# Mutations in a minibinder against a DUF4440 domain-containing protein

The starting design is a helical, 88-residue minibinder modelled against a DUF4440 domain-containing protein from Alphaproteobacteria. All structures and binding effects described here come from computation, not from experiment.

Target sequence: MTQSSHLATLSDLNHNYVRSVDQADVKWFDQHLAQDFMNINPDGSRLDRAGFLAQIGRGSVVKEIREHDVKIRLLGDYAVIHARTSYQKPDGTEGAGWYTDDWQLRPEGWRCVSAHVSRS

Starting design: METPLQRTARIYVEQSNRARAARAAGDLAAVREAARRAARAILENREFFPPSRATKRLYTISEDELADALEDLWDNGDDGLDLFYLGI

Co-folded model of the target and the binder:
């Protein structure tokens, strides 16, 4: 049984997702987003894979993005990750957000198929 | 190296801080000048903002209209920073 191996892999992928947003690592996303990936931004706008990669490539204006309270729900070859973010806003004050990401185990490994980000 | 969007955010914060100090001093002309400078920085770099309903407006809004909007949101206690990091 590889459940604990999958949980460890997904935990690492989740951390690298957050780091790659922070560092504008488009190549990492190009390797880990499903071809049918879709993202919903906090304002309700929807991005397909190409739109999301372009958004990442513009760079982050917030600093020290970190994930907290990570919950990984492994449902066979599918997983849902819930988490909270913290970051430093450009004016030095603290910001926070929440996300839900969906991952699917494909022949080439785990791929992110959906991301939904919110802010209060 | 600071990207264009990062530089625009830095200028925006500088002007929003100047506007806050000017308002506390009762200097409304200085508030307006800060709003115009922030608006100009945003419009000069509009191609670097993530695409959204809000950022599409940057192609049809004038500097004065954007300055009006910035003063309004600052008066309501909104820091206006959401425009810069829509995807987080």
């Amino acid at each position: 049984m590889t459940q604990s191996s999958h949980l460890a892999t997904l935990s690492d992928l989740n951390h690298n997702y957050v780091r790659s947003v922070d560092q504008a690592d488009v190549k990492w996303f190009d390797q880990h987003l499903a071809q049918d990936f879709m993202n919903i931004n906090p304002d309700g706008s929807r991005l397909d894979r190409a739109g999301f990669l372009a958004q990442i490539g513009r760079g982050s204006v917030v600093k020290e993005i970190r994930e907290h309270d990570v919950k990984i729900r492994l449902l066979g070859d599918y997983a849902v990750i819930h988490a909270r973010t913290s970051y430093q806003k450009p004016d030095g004050t603290e910001g926070a957000g929440w996300y839900t990401d969906d991952w699917q185990l494909r022949p080439e490994g785990w791929r992110c198929v959906s991301a939904h980000v919110s802010r209060s | 190296m600071e990207t264009p969007l990062q530089r625009t955010a830095r200028i925006y914060v500088e002007q929003s801080n100047r506007a806050r100090a000017a308002r506390a001093a009762g200097d409304l002309a200085a508030v307006r000048e800060a709003a115009r400078r922030a608006a100009r920085a945003i419009l000069e770099n509009r191609e670097f903002f993530p695409p959204s309903r809000a950022t599409k407006r940057l192609y049809t809004i004038s500097e004065d209209e954007l300055a009006d909007a910035l003063e309004d949101l600052w008066d309501n206690g909104d820091d206006g920073l959401d425009l810069f990091y829509l995807g987080i």

The binder sits on the target mainly through its first and fifth helices. In helix 1, L5, Q6 and A9 gather around target V61, while A9 and V13 reach the loop bearing target P90 and D91. In helix 5, L81 lies on that same loop, F84 meets target V61, and Y85 spans target V61, V62, Y87, K89 and R119. Binder D79 and D82 form salt bridges with target K89 and R119, respectively. Each mutant is built on the running best and compared with it.

(1) T60→G removes a helix 3 side chain that has no stable contact with the target. Predicted binding is much weaker, and the mutant cannot be placed reliably. Lost contacts do not explain this, but glycine is a poor helix former and may loosen the binder's own fold.

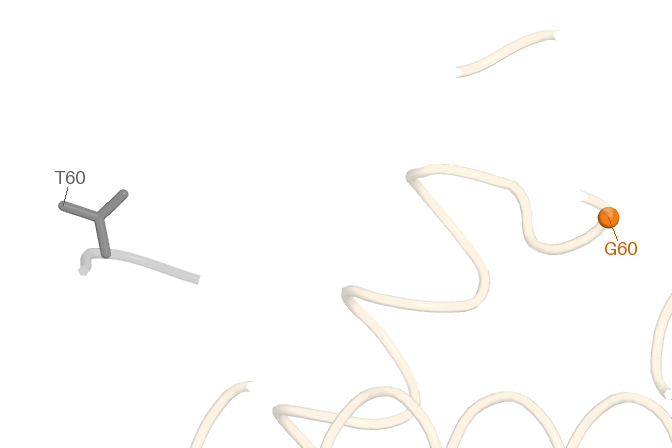
T60→G laid onto the earlier design's pose, with the old side chain gray, the new residue orange, and no target residue (blue in these close-ups) near enough to draw. These views use one predicted model apiece and draw its polar contacts as dashes; some don't hold up in repeat predictions, and the text doesn't count them.

(2) P51→A changes a loop residue that grazes target S45 and R58, and L81→N replaces the leucine lying against target K89, P90 and D91. The pair is predicted to diminish binding greatly, leaving no dependable pose. A polar amide may be a poor substitute for leucine on proline's nonpolar ring, although the more flexible loop could also contribute.

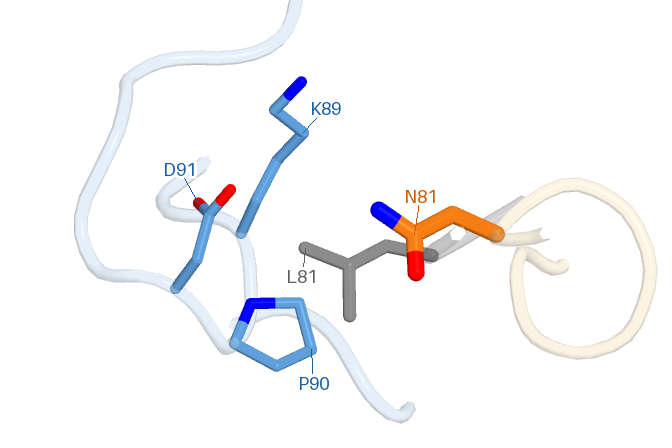
L81→N beside target K89, P90 and D91.

(3) L81→H alone alters the same contact with target K89, P90 and D91. This mutant is a far poorer predicted binder, with no well-defined placement. A single substitution here is thus enough to unsettle the model, probably because a flat, polar ring cannot reproduce leucine's fit against the loop.

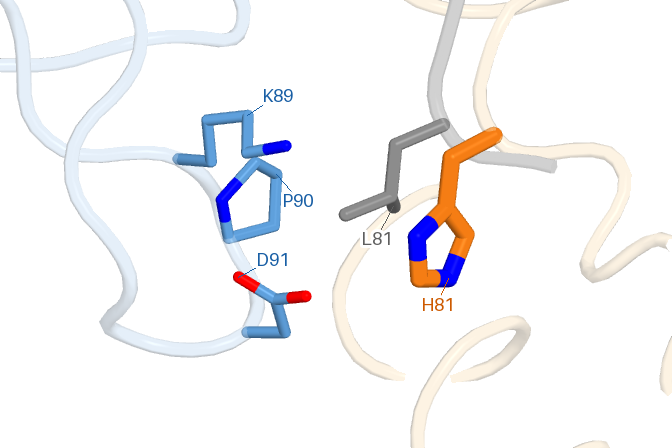
L81→H with target K89, P90 and D91.

(4) L5→I changes a helix 1 contact with target V61, and S52→M lengthens a loop residue at the fringe of target D43. Predicted affinity is lower. Both new residues keep the old contacts, but binder Y85 loses its packing on target V61, V62 and K89. The pair may shift how helix 5 sits, and the effect cannot be assigned to either mutation.

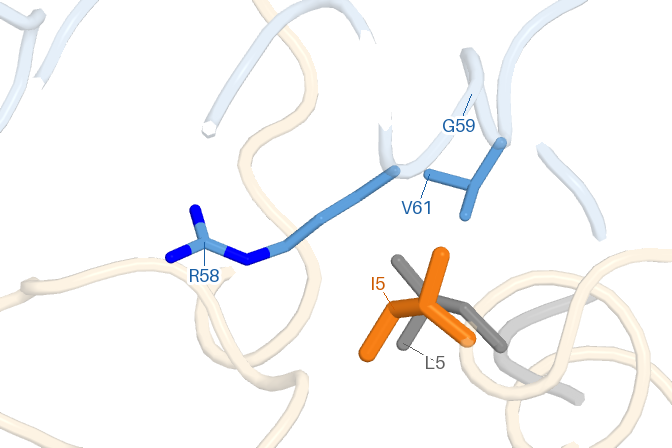
L5→I near target R58, G59 and V61.

(5) E47→R reverses a charge in helix 2, at a residue only just reaching target R58, while L81→V shortens the side chain on target K89, P90 and D91. Predicted binding is far weaker, and the model finds no convincing arrangement. The new arginine could repel target R58, and valine may lack leucine's reach, but the two effects are not separated.

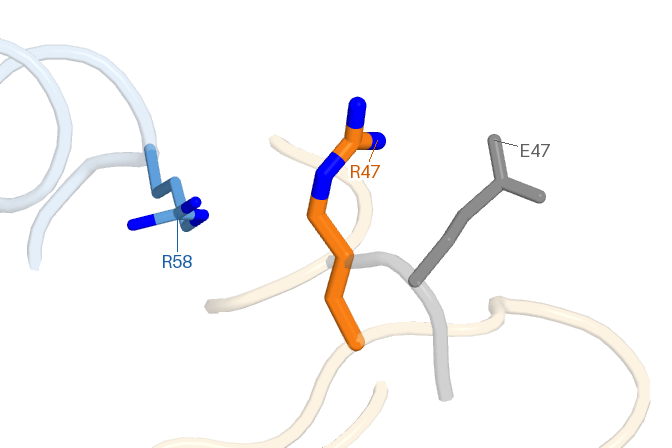
E47→R laid onto the earlier design's pose, next to target R58.

(6) F48→I replaces a helix 2 aromatic residue in marginal contact with target R58. The mutation is predicted to diminish binding. The I48 backbone hydrogen-bonds to target R58, binder T3 and L5 also reach that arginine, and binder S52 meets target S45. However, binder A9 and L81 both leave target P90, which may cost more than the new contacts return.

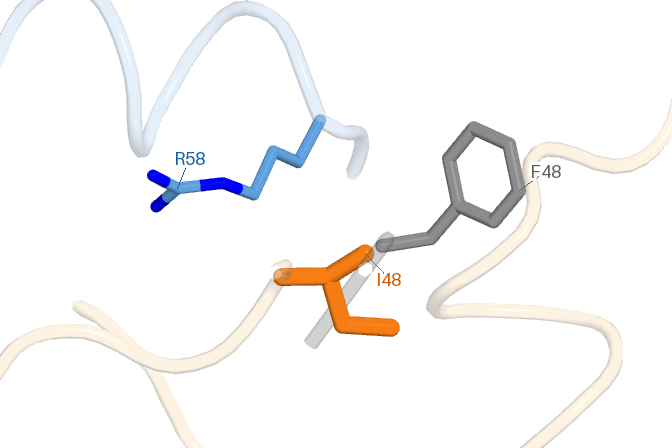
F48→I and target R58.

(7) Q6→S shortens a residue that hydrogen-bonds to the backbone of target S60 and rests on target V61. With it, V13→K puts a charge in place of the valine on target P90 and D91. Predicted affinity is much lower, and the binder's position becomes uncertain. Serine may be too short for the hydrogen bond, and lysine may fit poorly despite the nearby aspartate; either could be responsible.

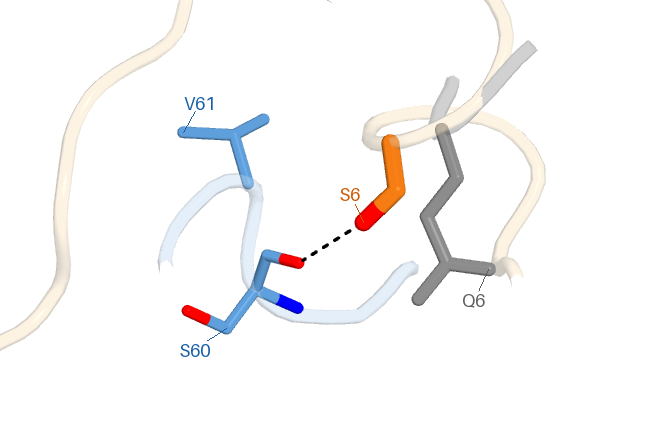
Q6→S beside target S60 and V61.

(8) S52→T adds a methyl group at the edge of target D43, and L86→D makes acidic a loop residue that brushes target N41, P42, D43 and R119. The mutant is a better predicted binder, and both mutations enter the running best. T52 now packs against target D43 and D86 against target N41. Binder P51 gains target L47 and the backbone of binder R53 bonds to target D43, although binder Y85 leaves target K89 and binder I88 loses its hydrogen bond to target R119. Closer seating along target N41–L47 plausibly explains the net gain, which belongs to the pair.

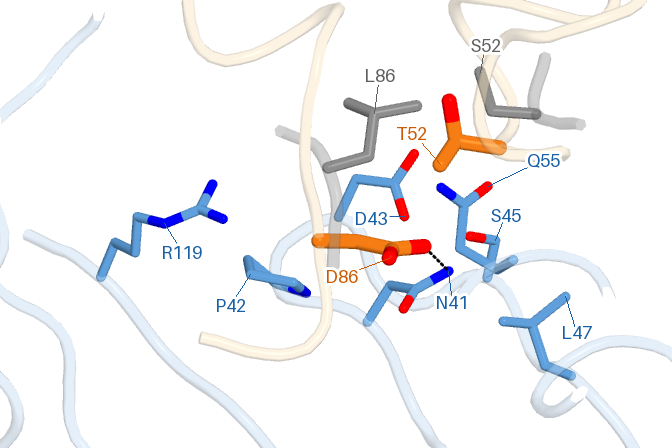
L86→D and S52→T among target N41, P42, D43, S45, L47, Q55 and R119.

(9) Q6→L removes the amide that bonds to the backbone of target S60, and T52→Y enlarges the residue resting on target D43. Together they give weaker predicted binding. L6 packs on target V61, and Y52 covers target N41 and D43. Leucine's side chain cannot hydrogen-bond, which may outweigh the added packing, though the tyrosine's bulk could also be at fault.

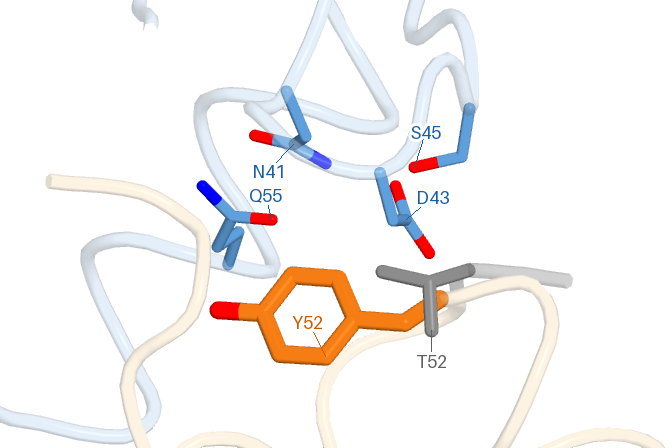
T52→Y with target N41, D43, S45 and Q55.

(10) L5→T makes the helix 1 contact with target V61 smaller and more polar. I88→P alters the terminal residue, which by now packs on target V21, I65 and Y87 and bonds through its backbone to target T85. The combination is predicted to diminish binding sharply, and no trustworthy complex emerges. Both mutations reduce nonpolar reach, and proline also constrains the backbone, so the cause may lie at either end of the chain.

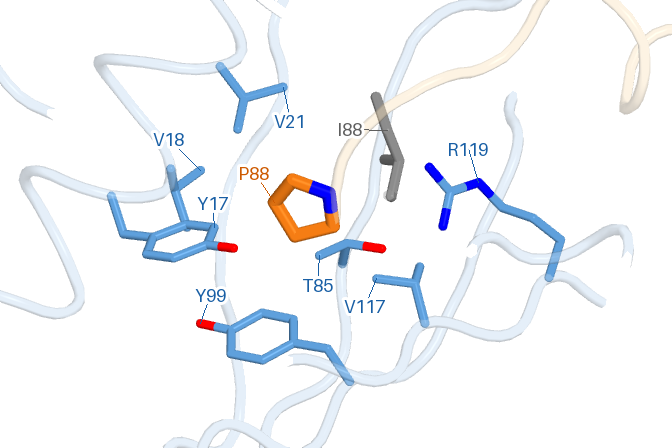
I88→P amid target Y17, V18, V21, T85, Y99, V117 and R119.

(11) L5→W and F84→S change two residues that share target V61, enlarging one and shrinking the other. The result is a much poorer predicted binder without a settled pose. Tryptophan may crowd the valine, or serine may leave it uncovered; bulk added on one helix need not replace bulk removed from another.

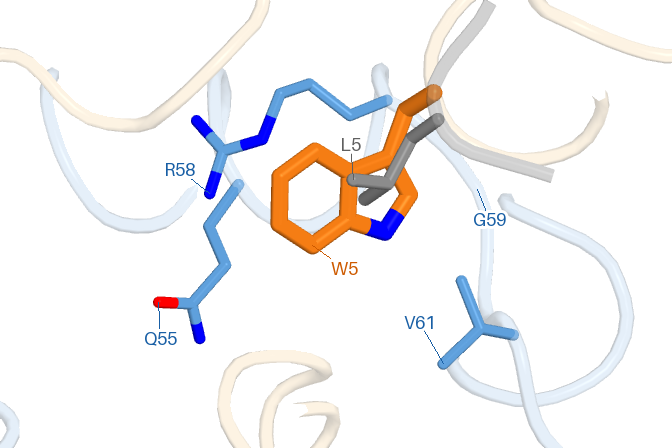
L5→W near target Q55, R58, G59 and V61.

(12) P51→L and T52→N replace the loop residues lying on target L47 and D43, respectively. Predicted affinity is essentially unchanged, and neither mutation is kept. L51 skims target N41, L47, Q55 and R58, N52 skims target N41, D43 and S45, and binder T3 loses a hydrogen bond to the backbone of target R58. This loop appears to tolerate some variation, unless the two effects cancel.

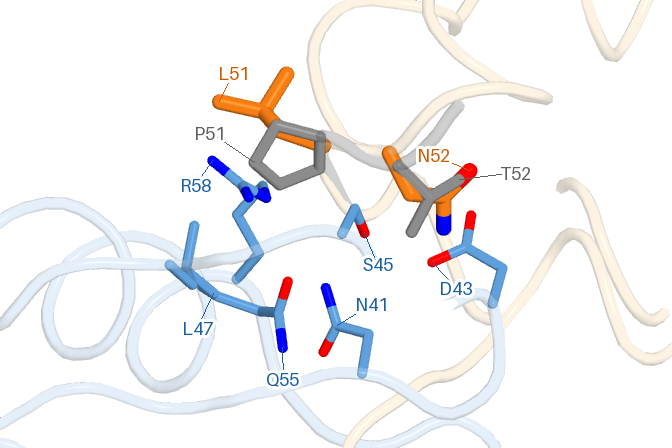
P51→L and T52→N with target N41, D43, S45, L47, Q55 and R58.

(13) A54→L enlarges a helix 3 residue that scarcely reaches target D43. Predicted binding is weaker. Leucine makes the same slight contact, and binder T3 gains packing on target R58, so the contacts leave the decline unexplained.

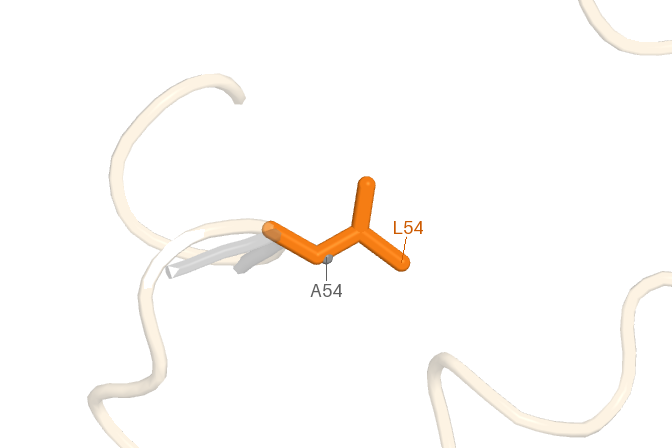
A54→L, with no target residue near enough to draw.

(14) F48→E places an acid at a position whose backbone now hydrogen-bonds to target R58. The mutation is predicted to boost binding and joins the running best. E48 forms a salt bridge with target R58, and binder T3 packs against the same arginine. Charge pairing is the likely benefit, since isoleucine here also brought T3 onto the arginine yet had lower predicted affinity, albeit in an earlier background.

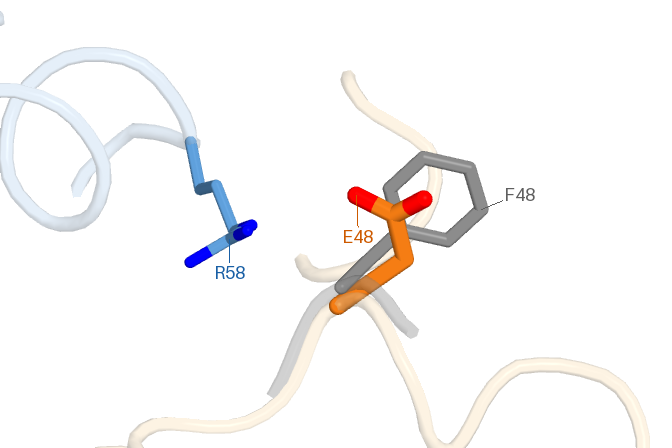
F48→E and target R58.

(15) R53→Y replaces a helix 3 arginine that shares hydrogen bonds with target D43, and D82→E lengthens the acid paired with target R119. Predicted affinity is higher, and both mutations are carried forward. Y53 retains its backbone bond to target D43 and spreads over target D43, G44 and S45. E82 packs on target R119 without the former salt bridge, and binder D86 no longer sits close to the like charge of target D43. A flat ring may suit the surface at glycine, and repulsion may be eased, but neither mutation is tested alone.

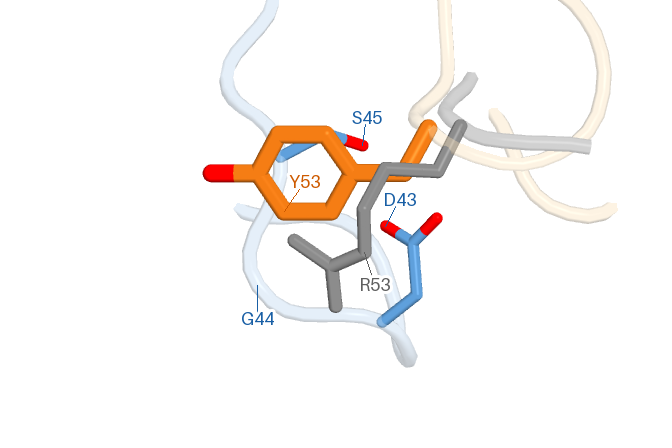
R53→Y beside target D43, G44 and S45.

(16) Y85→F removes the hydroxyl from the helix 5 residue that lies among target V61, V62, Y87 and R119 and bonds to R119 through its backbone. Predicted binding is very much weaker, with no credible docking of the mutant. Phenylalanine could in principle keep both the ring contacts and the backbone bond, so the hydroxyl seems to matter in a way these contacts do not reveal.

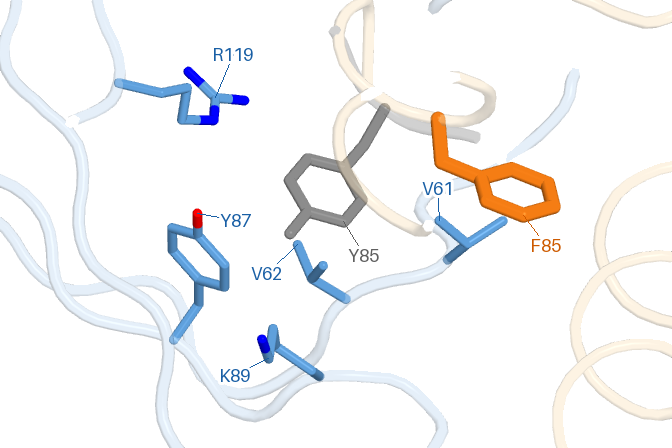
Y85→F laid onto the earlier design's pose, among target V61, V62, Y87, K89 and R119.

(17) V13→Y enlarges the helix 1 residue on target P90 and D91. Predicted affinity is far lower. Y13 keeps both contacts, binder Q6 gains target G59, and binder L81 gains target V62 and Y87. Meanwhile, binder A9 leaves target P90, Y53 stops packing on target D43, and the salt bridge from E48 to target R58 breaks. The larger ring probably displaces the binder, disturbing contacts well away from the mutation.

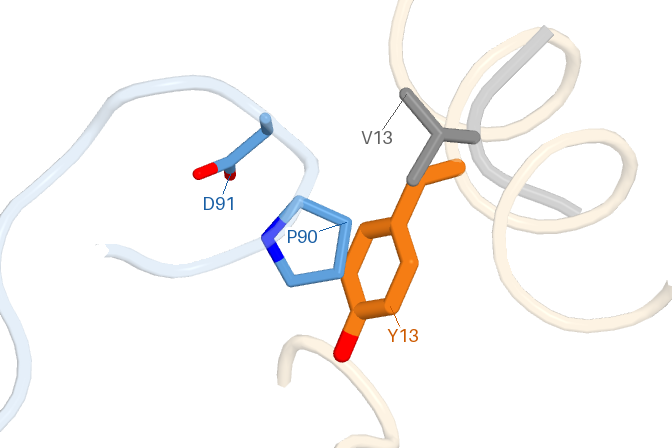
V13→Y against target P90 and D91.

The best design overall is mutant 15, which carries F48→E, S52→T, R53→Y, D82→E and L86→D. It is a far better predicted binder than the starting design, and its interface is modelled with confidence.

Final design: METPLQRTARIYVEQSNRARAARAAGDLAAVREAARRAARAILENREEFPPTYATKRLYTISEDELADALEDLWDNGDDGLELFYDGI

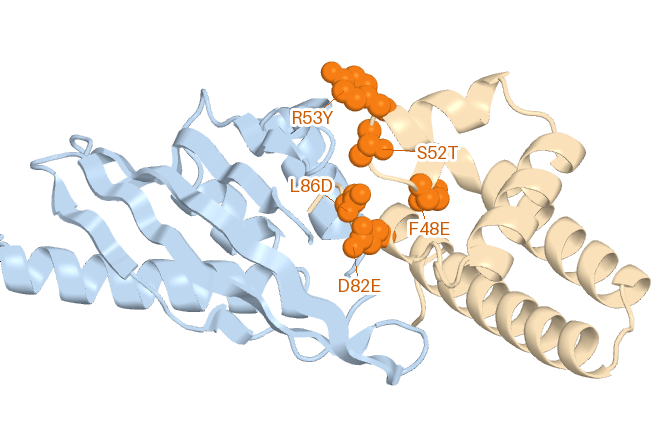
The final complex, with the target pale blue, the binder pale orange, and side chains that differ from the start shown as orange spheres.

For this target, the predictions favor a closely fitted nonpolar core around target V61 and P90. On the binder, this means leucine at 81, compact valine at 13, and tyrosine rather than phenylalanine at 85. They also support retaining L5 and F84 on target V61, Q6 for the backbone of target S60, and I88 on target V21, although these positions are changed only in pairs.

Around that core, the predictions favor glutamate at binder position 48 to pair with target R58. The other gains come jointly, from T52 with D86 and from Y53 with E82, and bring more contact along target N41–L47, including an aromatic ring over target D43–S45. They argue against histidine at binder position 81, tyrosine at 13, isoleucine at 48, and, even away from close contact with the target, leucine at 54 or glycine at 60.